Nanobody variants against a cyanobacterial peptidase domain protein

The target was a Peptidase S24/S26A/S26B/S26C domain-containing protein from Cyanobacteriota, possibly just one domain of it. The site lay mostly on its strands and partly on loops, and the binder was a nanobody.

Target sequence: MKIKALNIKAGDRIVAYCNNKMQICTVKRILETNQSNVTLSVFTSEHYRSSVLRIIRFQWDALVDLAS

Starting nanobody: EVQLVESGGGVVQPGRSLRLSCAASGFTFSSYDMHWVRQAPGKGLEWIGNIETGGSTYYNPSLKSLVTISRDDSTNTLYLQMNSLRAEDTAIYYCARALVGRGPYGQLDFNLDSWGKGTLVTVSS

Residues were numbered sequentially along each chain, without an antibody scheme. Every structure and outcome was computed rather than measured, with binding predicted from a model's assessment of the interface.

At the start, the nanobody's CDR3 made backbone hydrogen bonds along the target strand bearing Ile55 and Arg57, and also reached the target's Tyr17 and Arg54. CDR2 met the target's Glu32 and Arg57, while the framework covered its hydrophobic Leu31, Leu53 and Ile55. Each variant was built on the best design so far and compared with it.

1. Tyr58 to Phe, in CDR2, ranked about the same as the start and was not kept. Either ring rested against the target's Glu32 and Arg57, which suggested that the tyrosine hydroxyl added little.

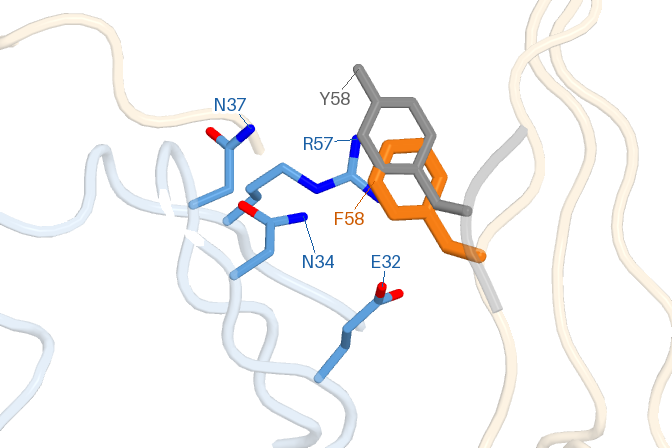
Tyr58 to Phe, with the old side chain gray, the new one orange, and target residues Glu32, Asn37 and Arg57 blue. Dashes in these pictures mark polar contacts in a single prediction; the text counts only contacts that most of the models share.

2. Gly103 to Phe, in CDR3, ranked worse. The glycine had only grazed the target's Tyr17, and the model could not place the variant with confidence. Glycine fits tight spaces and unusual backbone angles, and the loop may have needed either property.

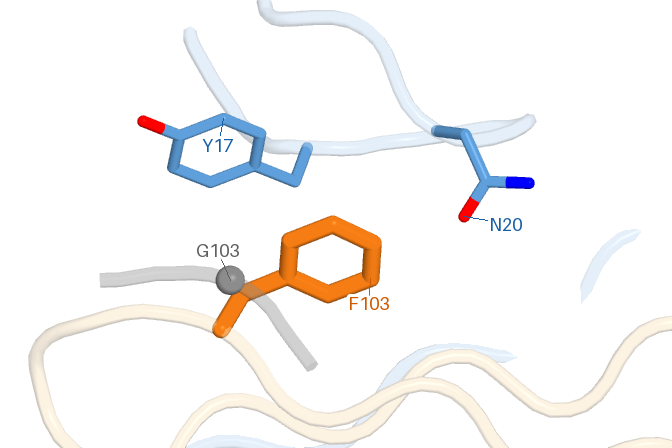
Gly103 to Phe, with target residues Tyr17 and Asn20.

3. Asn111 to Asp, in CDR3, was predicted to boost binding greatly and was carried forward. Both side chains lay against the target's Arg54. No new salt bridge appeared, but a negative charge beside that arginine plausibly added attraction with almost no change in shape.

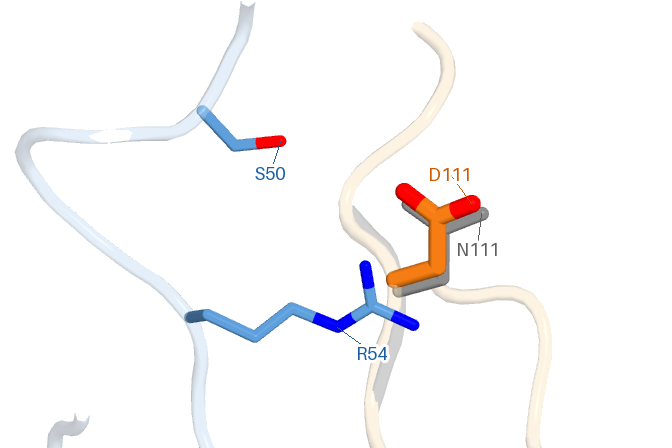
Asn111 to Asp, with target residues Ser50 and Arg54.

4. Tyr58 to Trp scored below the best design so far. The larger ring kept its contact with the target's Arg57 but lost Glu32, and the nanobody's Asn50 lost a hydrogen bond to Arg57. In this setting, the extra bulk seemed to unsettle its neighbors.

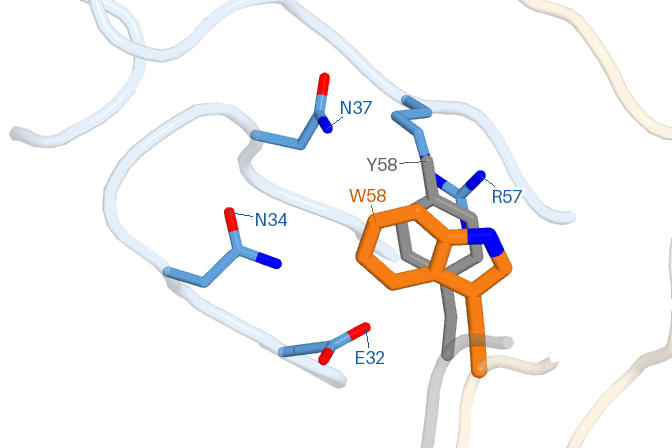
Tyr58 to Trp, with target residues Glu32, Asn37 and Arg57.

5. Gln107 to Ile, in CDR3, was predicted to be very harmful. Glutamine had hydrogen-bonded to the backbone of the target's Tyr17 while nestling against that residue and Phe58. The variant had no reliable pose, but an isoleucine side chain cannot make that bond, a likely reason for the drop.

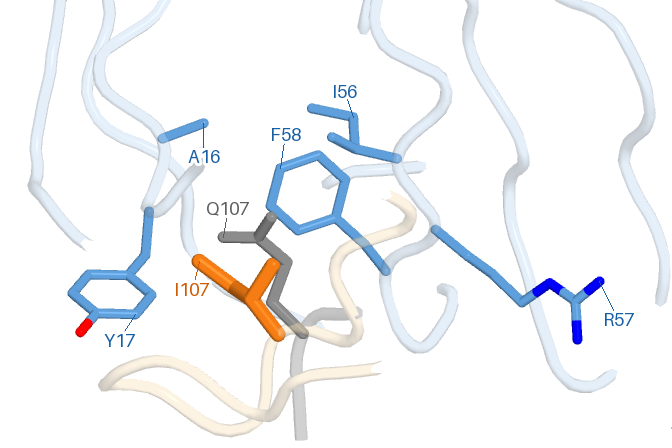
Gln107 to Ile, with target residues Tyr17 and Phe58.

6. Gly103 to Leu ranked far worse. In place of glycine's light touch on the target's Tyr17, the model offered no dependable arrangement. Leucine had now fared poorly alongside phenylalanine, so the trouble apparently went beyond aromatic rings.

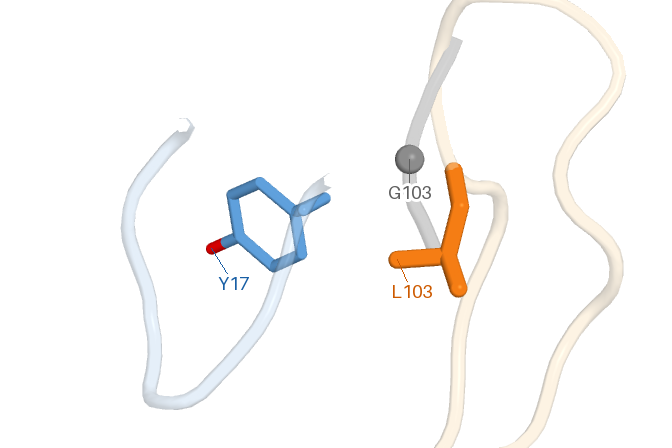
Gly103 to Leu, with target residue Tyr17.

7. Glu52 to Asn, in CDR2, scored above the best design so far and was kept along with Asp111. Glutamate had formed a salt bridge with the target's Arg57, whereas asparagine made no consistent contact with the target. The contacts did not explain this gain, but they showed that a modelled salt bridge could be expendable.

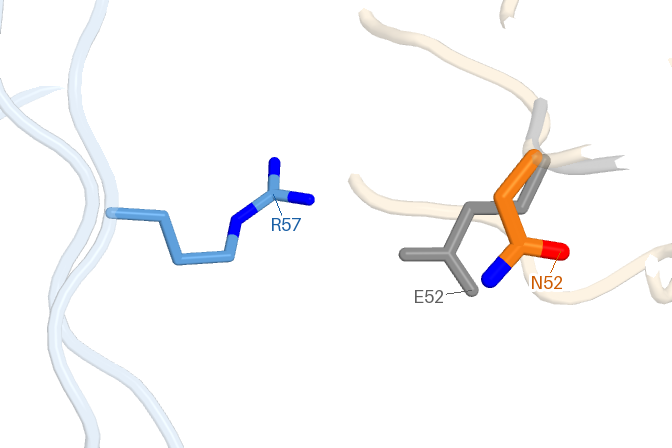
Glu52 to Asn, with target residue Arg57.

8. Phe110 to Leu, in CDR3, left the nanobody much less likely to bind, by the model. Phenylalanine had paired its backbone with the target's Ile55 and leaned on both Ile55 and Arg57. The variant's placement was uncertain. Leucine is also hydrophobic, but perhaps could not replace a broad, flat ring across the strand.

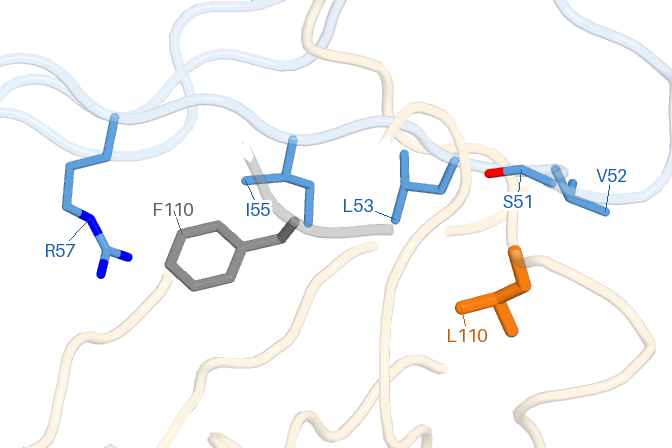
Phe110 to Leu, laid onto the earlier design's pose, with target residues Ile55 and Arg57.

9. Asp109 to Gln, in CDR3, was predicted to diminish binding sharply. Aspartate had formed a salt bridge with the target's Arg54, hydrogen-bonded to its Asn19 backbone, and touched its Cys18 and Ile56. No trustworthy pose emerged for glutamine, which is neutral and longer, so either charge or fit could have been responsible.

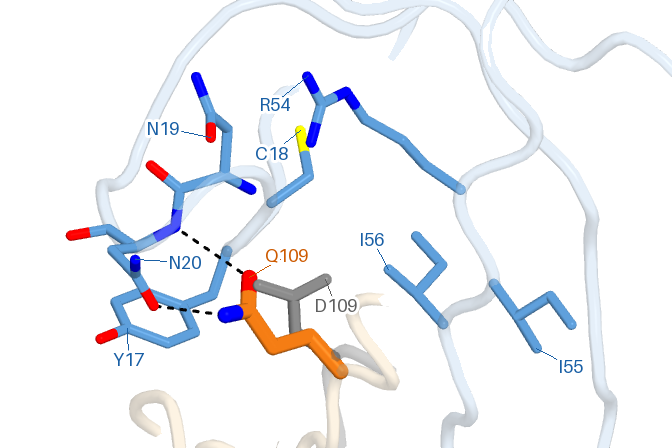
Asp109 to Gln, with target residues Cys18, Asn19, Arg54 and Ile56.

10. Gln107 to Leu scored far below the best design so far. Its pose was unresolved, and leucine had no amide to bond with the backbone of the target's Tyr17. Two differently branched hydrophobic residues had now fared alike, pointing to a need for glutamine's polar tip.

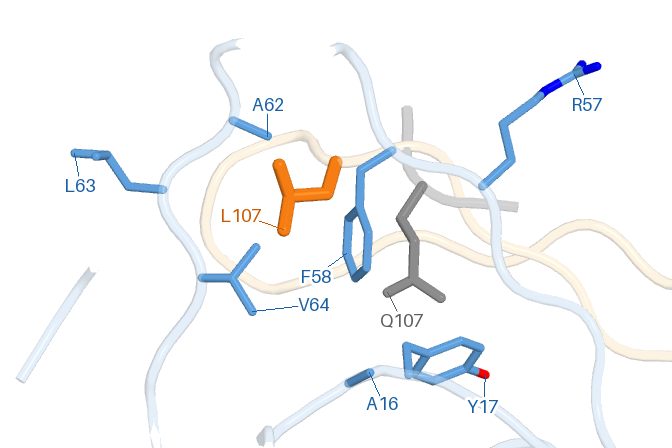
Gln107 to Leu, with target residues Ala16, Tyr17 and Phe58.

11. Asp109 to Ile ranked much worse. The model settled on no clear pose, and isoleucine could offer neither the salt bridge to the target's Arg54 nor the hydrogen bond to its Asn19. Together with the glutamine result, this suggested a preference for a short, acidic side chain.

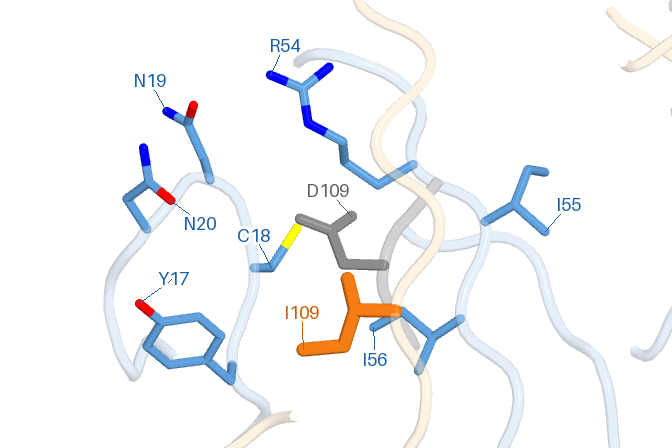
Asp109 to Ile, with target residues Cys18, Asn19, Arg54 and Ile56.

12. Tyr58 to Trp was predicted to be helpful this time and was carried forward. Tryptophan kept tyrosine's contacts with the target's Glu32 and Arg57 and added a hydrogen bond to its Asn37, although the nanobody's Tyr59 lost a backbone hydrogen bond to Glu32. Only Glu52 to Asn separated this variant from the fourth. That edit may have freed the target's Arg57 to accommodate the larger ring.

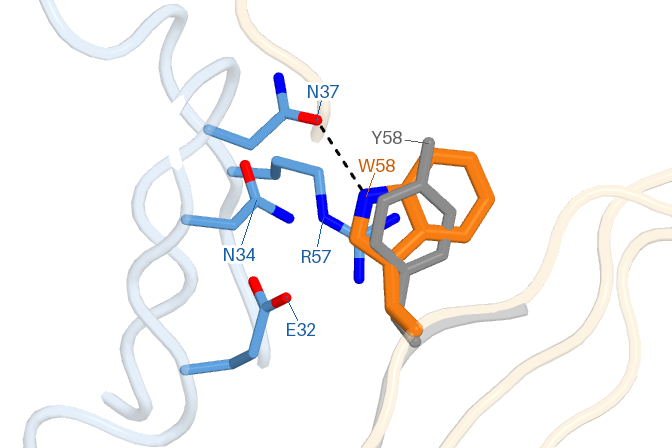
Tyr58 to Trp, with target residues Glu32, Asn37 and Arg57.

13. Leu112 to Pro, in CDR3, was predicted to weaken binding severely. Leucine had only brushed the target's Leu53 and Ile55, and the variant could not be placed reliably. With so little direct contact at stake, proline's rigid backbone and missing amide hydrogen may have distorted the loop.

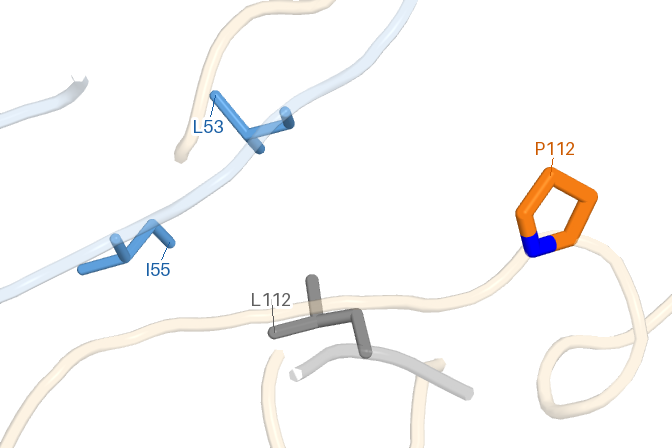
Leu112 to Pro, laid onto the earlier design's pose, with target residues Leu53 and Ile55.

14. Gly103 to Phe ranked far below the best design so far. Glycine had still only skimmed the target's Tyr17, and phenylalanine again left the pose in doubt. The edits kept since the second variant had evidently not made the ring acceptable here.

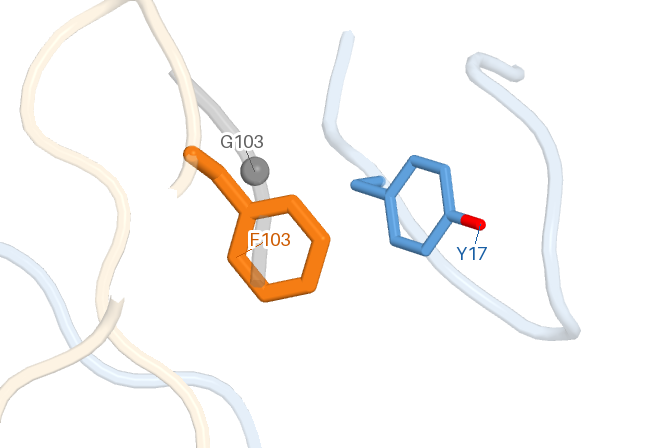
Gly103 to Phe, with target residue Tyr17.

15. Gly101 to His, in CDR3, made binding less likely, by the model. Histidine kept glycine's faint contact with the target's Tyr17 and also grazed its Asn20 and Arg54, while the nanobody's Pro104 gained packing against Tyr17. These added contacts did not account for the decline, which may have reflected a cost to the loop's shape.

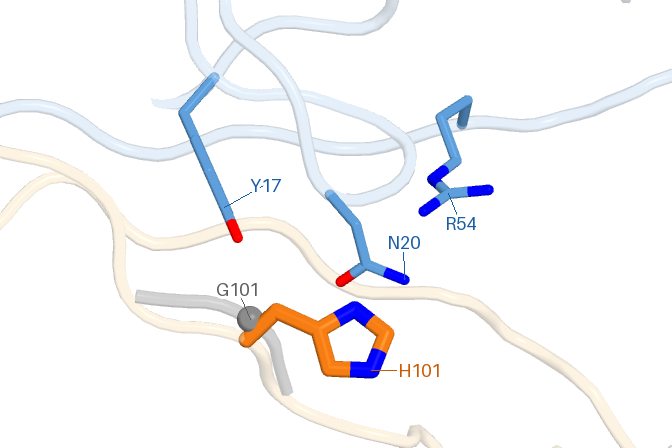
Gly101 to His, with target residues Tyr17, Asn20 and Arg54.

16. Gly103 to Val was predicted to be highly harmful. Glycine's marginal contact with the target's Tyr17 gave way to an uncertain pose. Even this smaller, branched side chain was poorly tolerated, consistent with a loop that relied on glycine's size or flexibility.

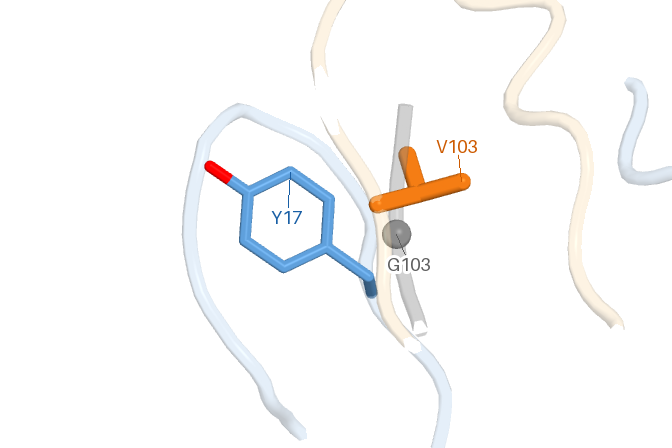
Gly103 to Val, with target residue Tyr17.

The best design overall was the twelfth variant, which combined Glu52 to Asn, Tyr58 to Trp and Asn111 to Asp. It ranked far better than the start, and its interface was predicted with confidence.

Final nanobody: EVQLVESGGGVVQPGRSLRLSCAASGFTFSSYDMHWVRQAPGKGLEWIGNINTGGSTWYNPSLKSLVTISRDDSTNTLYLQMNSLRAEDTAIYYCARALVGRGPYGQLDFDLDSWGKGTLVTVSS

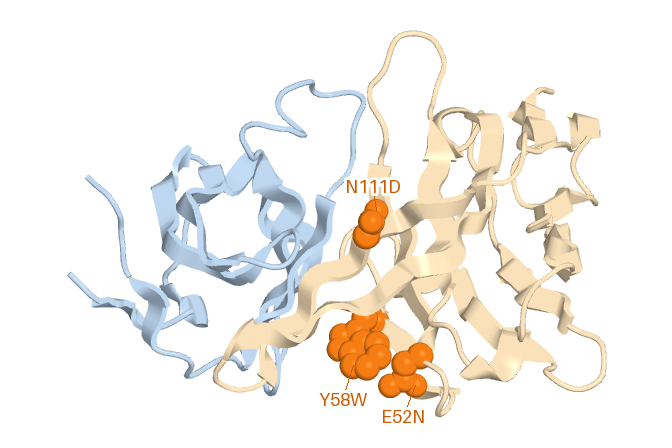
The final complex, with the target pale blue, the nanobody pale orange, and side chains that differ from the start as orange spheres.

So what did this target want from a binder? The predictions favored a CDR3 whose Leu108 and Phe110 paired, backbone to backbone, with the target's Arg57 and Ile55. Around that pairing, they favored glutamine at nanobody position 107 to reach the target's Tyr17 backbone, an aromatic ring at 110, and short acidic side chains at 109 and 111 beside the target's Arg54.

In CDR2, they favored neutral asparagine at 52 and an aromatic residue at 58, with tryptophan preferred only once Asn52 was present. The nanobody's Asn50 bonded to the target's Arg57, and its framework Val37, Trp47 and Pro61 supplied further packing, though none of these was varied.

The predictions argued against hydrophobic replacements at nanobody positions 107 and 109, glutamine at 109, and leucine at 110. They also favored keeping the glycines at 101 and 103 and avoiding proline at 112, positions that scarcely met the target but probably shaped the loop that did.